# Substitutions in a nanobody against a Clostridiaceae sigma factor

The target is a sigma factor from Clostridiaceae, possibly a single domain of it.

Target sequence: MKQIKKQYYKRAEKALYNYTQFKINILNMKEQLECLKNEDGVNCINYEGEKTSETNKITRQLEEQAIRNIKKEKQLKYKIKTTQHEVNKIDRALEGLTDIEKKVIELRYIKGYQWFNIAYEAQYNERWCKEIRTQALQKISISLFGYTALLEHE

Starting nanobody: QVQLQESGGGLVQAGGSLRLSCAAAGRTLDNYDMGWFRQAPGKEREFVGTMRWTTGGTYYADSVKGRFIISRDNAKNTVYLQMNSLKPEDTAVYYCAASLFFTRDVGDVQYWGQGTQVTVSS

In silico complex, binder last:
């Protein structure tokens, strides 16, 4: 009987439990990125025609702040991209499920339903819903981690 | 916030076709699950179909499978419902729906459109 290594089964469950939070985190990071872009707005300093060490210091401080904001933007874009990769992998794994498998997984891990509520919604008994979940997690684990997630026969 | 606006509703004869549009404003629909629901007079709002934006994967109620097609246009931030082989039973107000989670039940929906009337005459 093919089975999933326990560590990959648990990793798949954790990914499913965190799926919604990944999406919320991406939304928050995109809003933070928009705030950084607005803070980089150019404040036009009027032409006072003066040359002072304080004027040069202020210009250097503005340049240093702009560099730090560019670095923050780059880091934030990278975090958005990597978190989006995690969401995309989960979405593709869910596409590989049958309709009933997807429903059981979504009810259990995304909506957080107890098994008796899942059974009611899915029109099956609890035992069969748990079997559907097990089959779905096998598919999800392979989709997320490849065949290295499978137990070896020999 | 996401604001959804449906358009394209109207009167059509049985066997005909109609295409509904739902334009989103406020945010891009990235990572949203986009759905269509409908409500006939005197009935509860019922699920029609859903599309996961990231994959384009769709799921439909049995009553509309093979006749209705959900699609999207990323550039216009718009989701569509192509309704073919329409029946008088399809007469309803059609609502666009969005959620970061999913849009298979009324209670899951975070954002609703205003609705657009579709009437299918016999």
């Amino acid at each position: 009987m093919k089975q999933i290594k326990k560590q990959y089964y648990k990793r798949a469950e954790k990914a499913l439990y965190n799926y919604t939070q990944f999406k919320i985190n991406i939304l928050n990071m995109k809003e933070q990125l928009e705030c950084l872009k607005n803070e980089d707005g150019v404040n036009c300093i009027n032409y006072e025609g003066e040359k002072t060490s304080e004027t040069n210091k202020i210009t250097r401080q503005l340049e240093e702040q702009a560099i730090r904001n560019i670095k923050k933007e780059k880091q934030l874009k990278y975090k958005i991209k990597t978190t989006q990769h995690e969401v995309n992998k989960i979405d593709r794994a869910l596409e590989g499920l049958t309709d009933i498998e997807k429903k059981v997984i979504e009810l259990r891990y995304i909506k957080g339903y107890q098994w008796f509520n899942i059974a009611y919604e899915a029109q099956y008994n609890e035992r069969w819903c748990k079997e559907i979940r097990t089959q779905a997690l096998q598919k999800i684990s392979i989709s997320l981690f490849g065949y290295t997630a499978l137990l070896e026969h020999e | 916030q996401v604001q959804l606006q449906e358009s394209g509703g109207g009167l059509v004869q049985a066997g005909g076709s109609l295409r509904l549009s739902c334009a989103a404003a406020g945010r891009t629909l990235d990572n949203y699950d986009m759905g269509w629901f409908r409500q006939a007079p005197g009935k509860e709002r019922e699920f029609v179909g859903t599309m996961r934006w990231t994959t384009g994967g769709t799921y439909y109620a049995d009553s509309v499978k093979g006749r209705f097609i959900i699609s999207r246009d990323n550039a216009k931030n718009t989701v569509y419902l192509q309704m073919n082989s329409l029946k008088p039973e399809d007469t309803a107000v059609y609502y666009c729906a969005a959620s970061l989670f999913f849009t298979r039940d009324v209670g899951d929906v975070q954002y609703w459109g205003q609705g657009t009337q579709v009437t299918v005459s016999s």

Numbering is sequential along each chain, not by an antibody scheme. All structures are computed, and every binding outcome is a prediction from a modeled interface, not a measurement.

The nanobody lies across a charged, helical surface. CDR1 meets target Lys23, Leu27, Lys30, Glu31 and Gln84; CDR2 faces acidic Asp91, Glu95 and Asp99; CDR3 spans Thr20 and Lys23 to Glu106, Ile110 and Lys111. Each trial modifies the best design so far, called the reference.

## Trial 1: Thr55→Lys/Gly57→His

In CDR2, Thr55 rests against target Asp91, Arg92 and Glu95, hydrogen-bonding to Glu95, which Gly57 grazes. After these substitutions, the binder is predicted to hold the target more loosely than the reference does. The pose changes and neither new residue makes steady contact, perhaps because larger side chains fit poorly here.

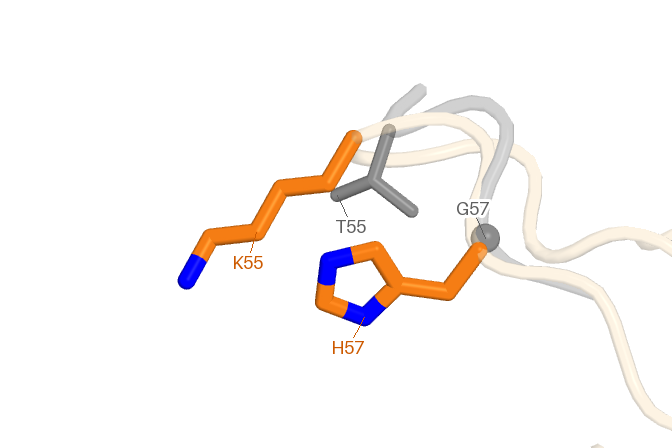
Thr55→Lys/Gly57→His, with the old binder overlaid on the new pose; close-ups show old side chains gray, new ones orange and target residues blue, though none is near enough here. The close-ups each come from a single predicted structure, whose polar contacts are dashed; the description keeps to bonds found in a majority of the models.

## Trial 2: Thr54→Arg/Asp108→Gln

Thr54 hydrogen-bonds to target Asp91, and CDR3's Asp108 forms a salt bridge with target Lys111. The pair yields a looser predicted binder. Arg54 lies against target Gln84 instead, and Gln108 touches Lys111 without pairing charges. Either lost bond could be responsible.

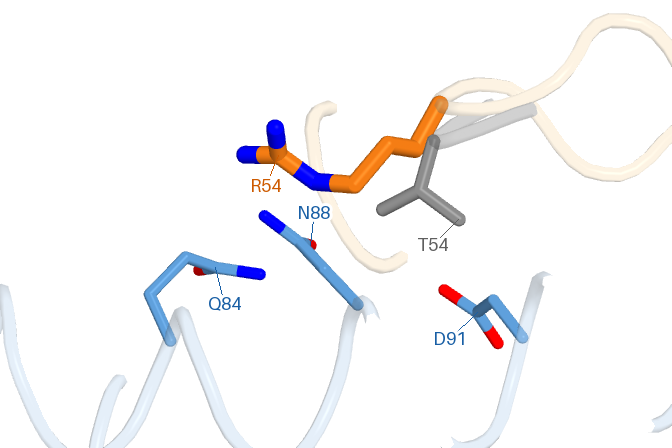
Thr54→Arg, with target Gln84, Asn88 and Asp91.

## Trial 3: Arg27→Val/Thr54→Asn

CDR1's Arg27 leans on target Leu27 and pairs with Glu31, while Thr54 bonds to target Asp91. Together, the substitutions are a large setback for predicted binding. In a different pose, Val27 only brushes target Asn88 and Asn54 has no steady partner. Valine lacks arginine's reach and charge, which may unmoor CDR1.

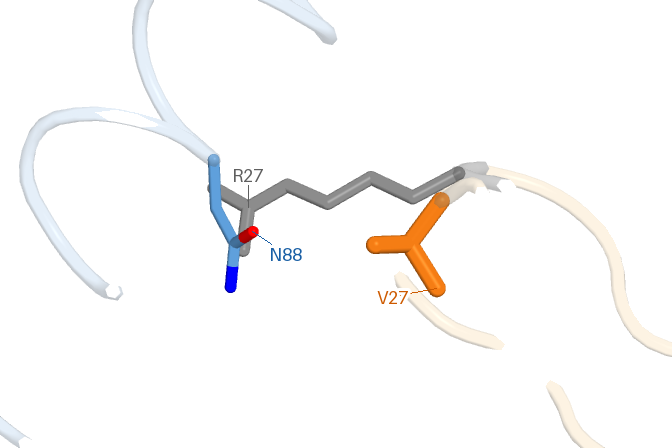
Arg27→Val near target Asn88, with the old binder overlaid on the new pose.

## Trial 4: Arg52→Tyr/Gly57→Ala

CDR2's Arg52 forms salt bridges with target Asp91 and Glu106, despite nearby Lys23; Gly57 grazes target Glu95. The variant is predicted to hold on far more loosely, and no reliable pose emerges. A bulky ring may not suit this polar site, though Ala57 could also contribute.

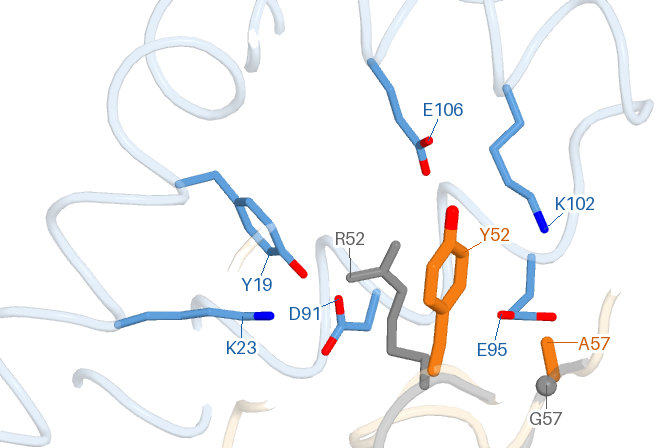
Arg52→Tyr/Gly57→Ala overlaid on the earlier pose, with target Lys23, Asp91, Glu95 and Glu106.

## Trial 5: Asp30→Ser/Gly57→Val

CDR1's Asp30 pairs with target Lys30, and Gly57 sits at the edge of target Glu95. These substitutions yield a looser modeled binder. Neither new residue engages, and the pose shifts, breaking hydrogen bonds to target Glu95 and Lys23. The lost charge or reduced flexibility at 57 could explain this.

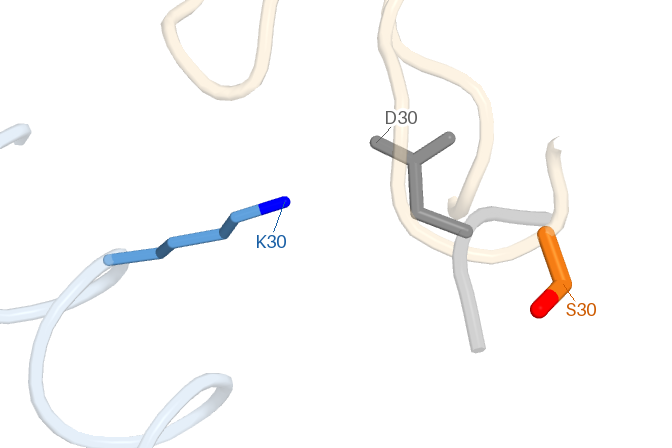
Asp30→Ser, with target Lys30.

## Trial 6: Asn31→Leu/Thr55→Gly

CDR1's Asn31 hydrogen-bonds to target Gln84 and, through a backbone bond, Lys23; Thr55 bonds to target Glu95. The change is a major predicted setback. Leu31 finds target Ile26 and Leu27, and binder Trp53 gains contacts, but Gly55 touches nothing steadily. The new packing apparently cannot replace the polar bonds.

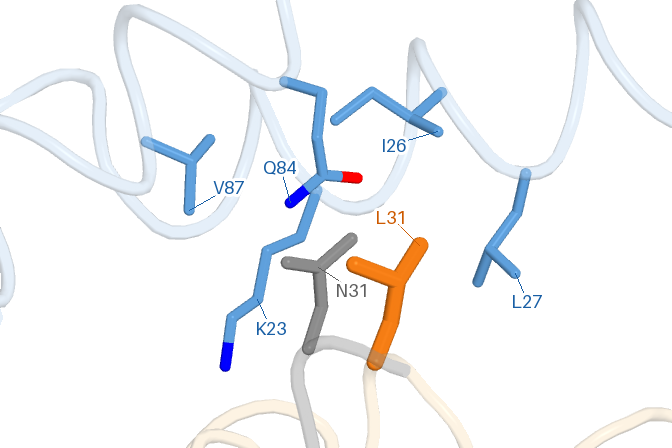
Asn31→Leu, with target Lys23, Ile26, Leu27 and Gln84.

## Trial 7: Thr54→Asp/Tyr59→Glu

Thr54 bonds to target Asp91, and CDR2's Tyr59 rests on target Asp99. With both replaced, the binder is expected to hold on more loosely. The pose changes and neither carboxylate finds a partner, plausibly because this acidic patch repels them.

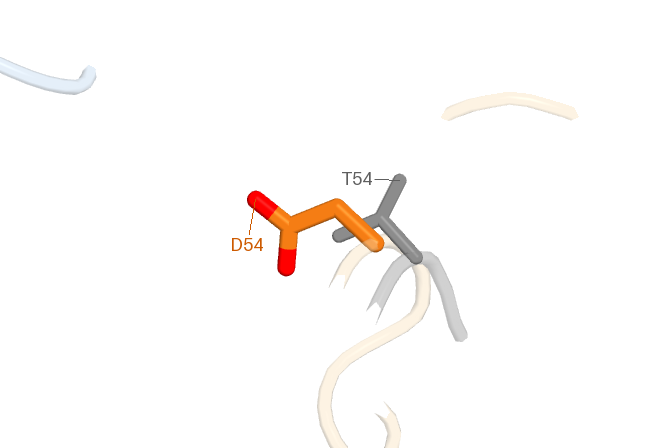
Thr54→Asp, with the old binder overlaid on the new pose and no target residue near enough to draw.

## Trial 8: Leu100→Gly/Asp105→Glu

In CDR3, Leu100 touches target Leu27 and makes a backbone hydrogen bond with Lys23; Asp105 pairs with target Lys111 but lies near Glu121. The substitutions yield a much looser predicted binder, without a dependable pose. Glycine removes a hydrophobic side chain and frees the backbone, a plausible cause that this pair cannot isolate.

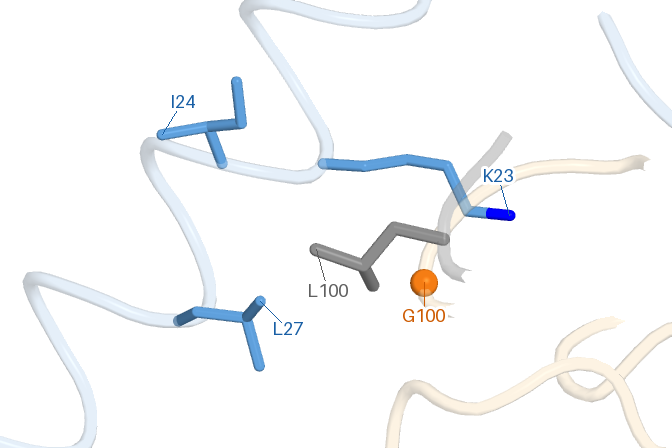
Leu100→Gly, with target Lys23, Ile24 and Leu27.

## Trial 9: Arg27→Val/Asp30→Gly

Arg27 and Asp30 pair with target Glu31 and Lys30, respectively. Replacing them is a severe setback for computed binding. The model finds no convincing placement, suggesting that CDR1's complementary charges help position the nanobody.

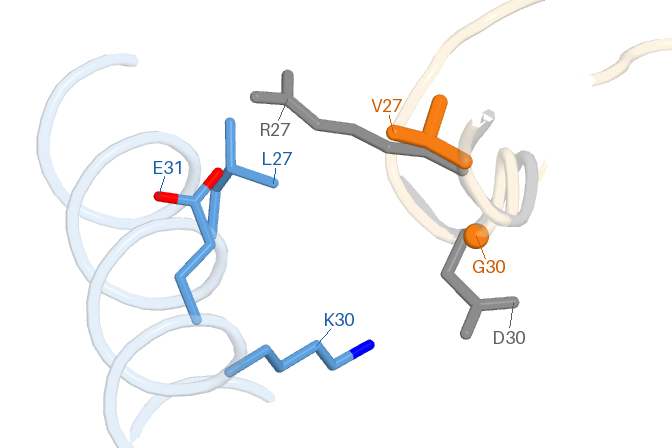
Arg27→Val/Asp30→Gly overlaid on the earlier pose, with target Leu27, Lys30 and Glu31.

## Trial 10: Arg52→Phe/Asp108→Val

Arg52 bridges target Asp91 and Glu106, while Asp108 pairs with target Lys111. Afterward, the predicted hold is far looser, and the pose is uncertain. Hydrophobic replacements probably leave these target charges without polar partners.

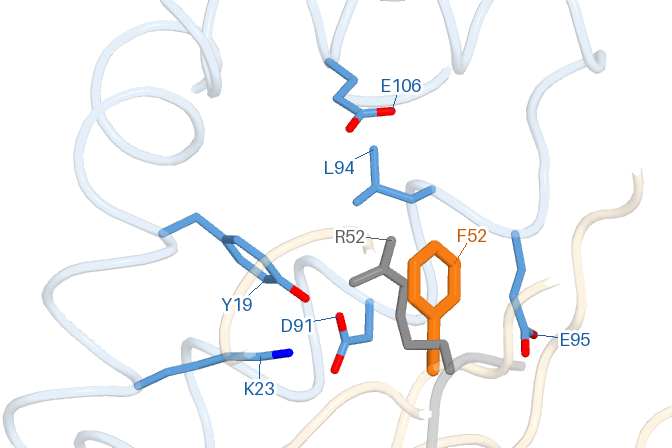
Arg52→Phe, with target Tyr19, Lys23, Asp91 and Glu106.

## Trial 11: Thr54→Asn/Phe102→Arg

Thr54 bonds to target Asp91, and CDR3's Phe102 lies against target Glu106 and Ile110. The pair yields a tighter predicted binder and becomes the reference. Asn54 keeps the Asp91 bond, while Arg102 forms a salt bridge with Glu106, although it also approaches positive target Lys111. The new bridge may drive the gain. Asn54's tolerance here points toward Val27 as the trouble in trial 3.

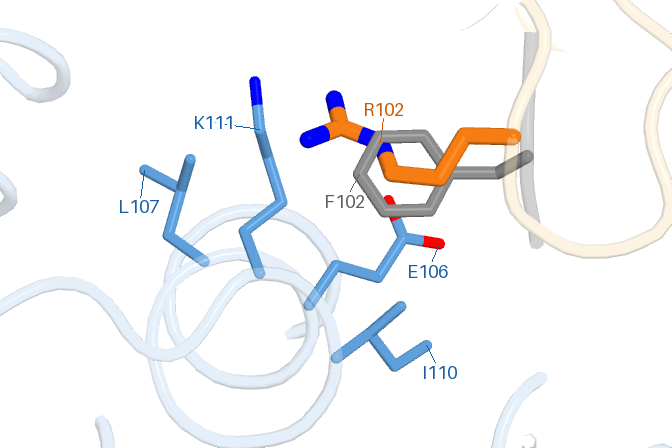
Phe102→Arg, with target Glu106, Ile110 and Lys111.

## Trial 12: Asn31→Val/Arg104→Thr

Asn31 bonds to target Lys23 and Gln84, and CDR3's Arg104 pairs with target Glu106. These substitutions are a predicted setback. Val31 keeps the backbone bond and touches target Ile26 and Leu27, but loses Gln84; Thr104 has no steady partner. The polar losses seem to outweigh contacts gained elsewhere.

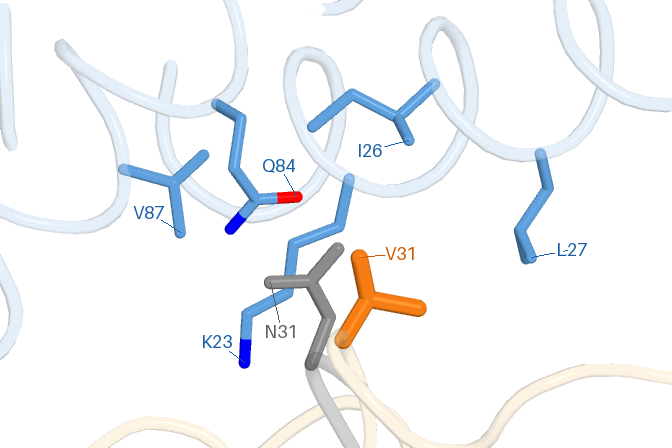
Asn31→Val, with target Lys23, Ile26, Leu27 and Gln84.

## Trial 13: Asp33→Tyr/Arg52→Asn/Tyr59→Lys

CDR1's Asp33 has no steady contact. Arg52 now engages target Tyr19, Asp91, Glu95 and Glu106, and Tyr59 rests on target Asp99. The variant is predicted to hold on about as tightly as the reference, which stays. Tyr33 hydrogen-bonds to Tyr19, Asn52 to Asp91, and Lys59 pairs with Asp99, perhaps offsetting arginine's lost bridges.

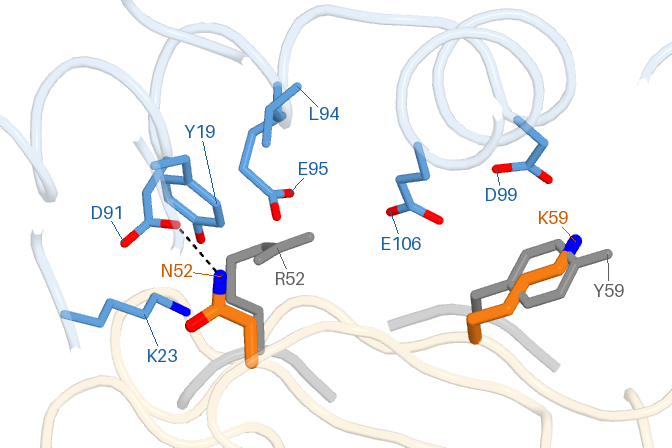
Arg52→Asn/Tyr59→Lys, with target Tyr19, Asp91, Asp99 and Glu106.

## Trial 14: Asp30→Asn/Asp33→Tyr

Asp30 now only grazes target Lys30, and Asp33 has no steady partner. The substitutions yield a far looser predicted binder with no trustworthy pose. Such slight contacts do not explain so large a loss.

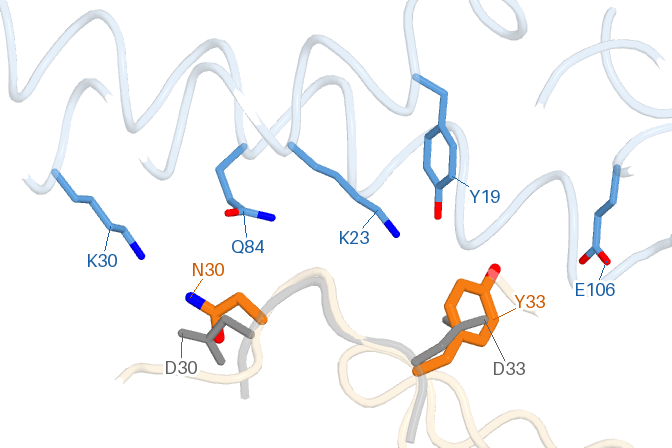
Asp30→Asn/Asp33→Tyr overlaid on the earlier pose, with target Tyr19, Lys23 and Lys30.

## Trial 15: Arg52→Asn/Tyr59→Lys/Asp105→Tyr

Arg52 reaches target Tyr19, Asp91, Glu95 and Glu106; Tyr59 touches target Asp99, and Asp105 pairs with target Lys111. This combination improves predicted binding and becomes the reference. Asn52 bonds to Asp91, Lys59 pairs with Glu106, and Tyr105 lies against target Leu107 and hydrogen-bonds to Glu121. Comparison with trial 13 suggests that Tyr105 helps, perhaps by replacing an acid near Glu121 with a hydrogen-bond donor, but those variants also differ at 33.

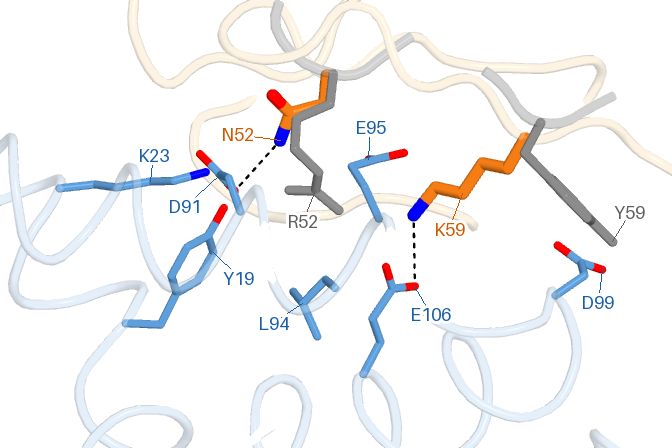
Arg52→Asn/Tyr59→Lys, with target Asp91, Glu95, Asp99 and Glu106.

## Trial 16: Asp33→Tyr/Val106→Pro

Neither Asp33 nor CDR3's Val106 steadily touches the target. After the substitutions, the binder is predicted to hold on more tightly, and it becomes the reference. Tyr33 merely brushes target Tyr19, Lys23 and Asp91, and Pro106 makes no steady contact. Elsewhere, Leu100 settles against target Thr20 and Lys23, and Lys59 switches to target Asp99. The benefit may be indirect, through loop shape; Tyr33's mixed outcomes suggest that context matters.

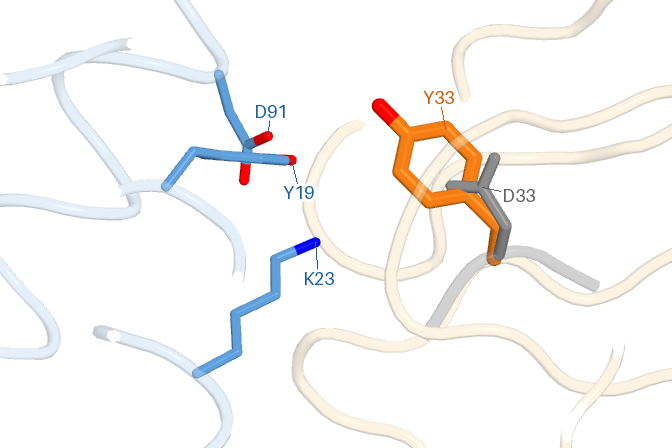
Asp33→Tyr, with target Tyr19, Lys23 and Asp91.

## Trial 17: Thr55→Ile/Leu100→Phe

Thr55 touches target Asp91 and bonds to Glu95, while Leu100 nestles against target Thr20, Lys23 and Ile24. The pair yields a looser modeled binder. Phe100 keeps those contacts and adds target Leu27; Ile55 keeps the packing but has no hydroxyl for Glu95. That missing bond is a likely cost, though the ring might also fit poorly.

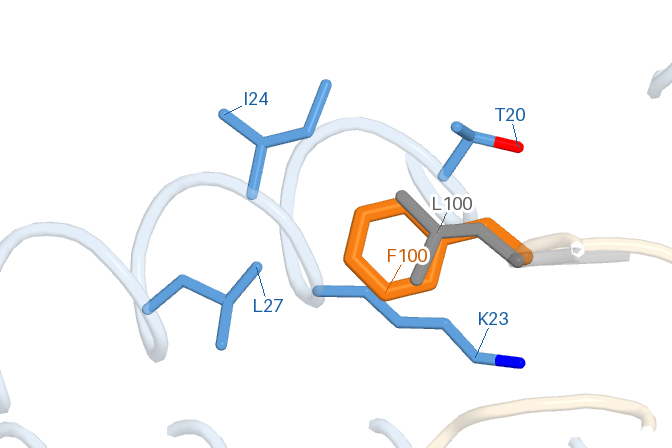
Leu100→Phe, with target Thr20, Lys23, Ile24 and Leu27.

## Trial 18: Leu100→Pro/Arg102→Pro

Leu100 lies against target Thr20, Lys23 and Ile24, and Arg102 pairs with target Glu106 beside Lys102. The prolines are a large predicted setback. Pro100 retains only the backbone bond to Lys23, Pro102 touches target Glu106 and Ile110 without a charge, and binder Lys59 loses target Asp99. Lost packing, lost salt bridges and a constrained backbone may all contribute.

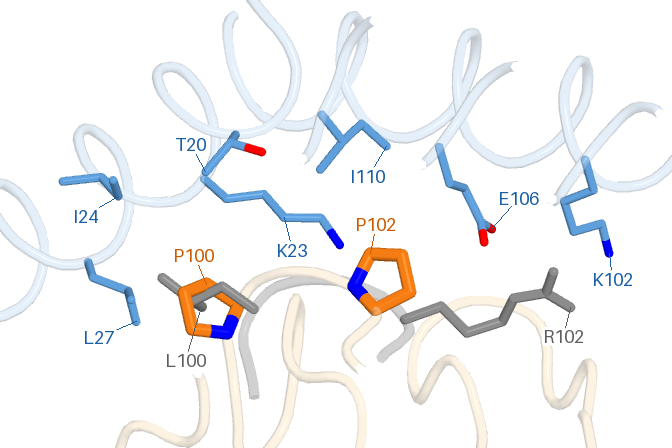
Leu100→Pro/Arg102→Pro, with target Thr20, Lys23, Ile24 and Glu106.

## The final design

The best design comes from trial 16 and carries Asp33→Tyr/Arg52→Asn/Thr54→Asn/Tyr59→Lys/Phe102→Arg/Asp105→Tyr/Val106→Pro. Its predicted binding is far better than the start's, with a confidently modeled interface.

Final sequence: QVQLQESGGGLVQAGGSLRLSCAAAGRTLDNYYMGWFRQAPGKEREFVGTMNWNTGGTKYADSVKGRFIISRDNAKNTVYLQMNSLKPEDTAVYYCAASLFRTRYPGDVQYWGQGTQVTVSS

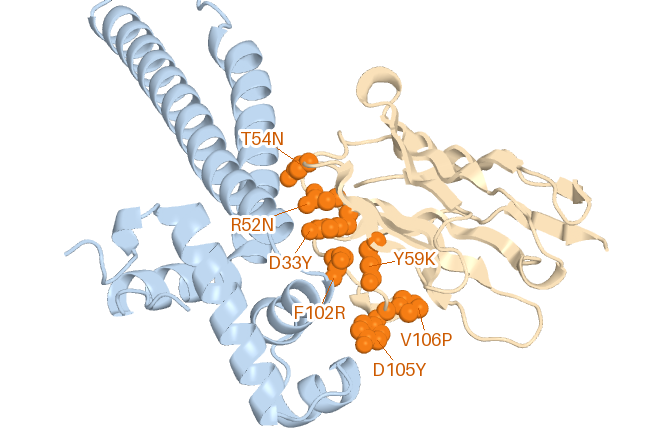
The final complex, with the target pale blue, the binder pale orange and substituted side chains as orange spheres.

## What this target wants

Because substitutions always came in groups, individual preferences are inferences. Against the target's acidic face, the predictions favor hydrogen-bond donors and well-placed positive charges: binder Asn52 and Asn54 for Asp91, Thr55 for Glu95, Lys59 for Asp99, Arg102 for Glu106 and Tyr105 for Glu121.

They also favor keeping Arg27 for target Leu27 and Glu31, Asn31 for target Lys23 and Gln84, and Asp108 for target Lys111. Leu100 supplies hydrophobic packing against target Thr20, Lys23 and Ile24, as Phe101 does against Ile110 and Lys111. Binder Asp30 and Gly57 are worth retaining despite their slight contacts, since every variant replacing either fares worse.

The predictions disfavor acids facing the acidic patch, aromatic rings at 52, glycine or proline at 100, and trading the polar side chains at 31 and 55 for hydrophobic ones.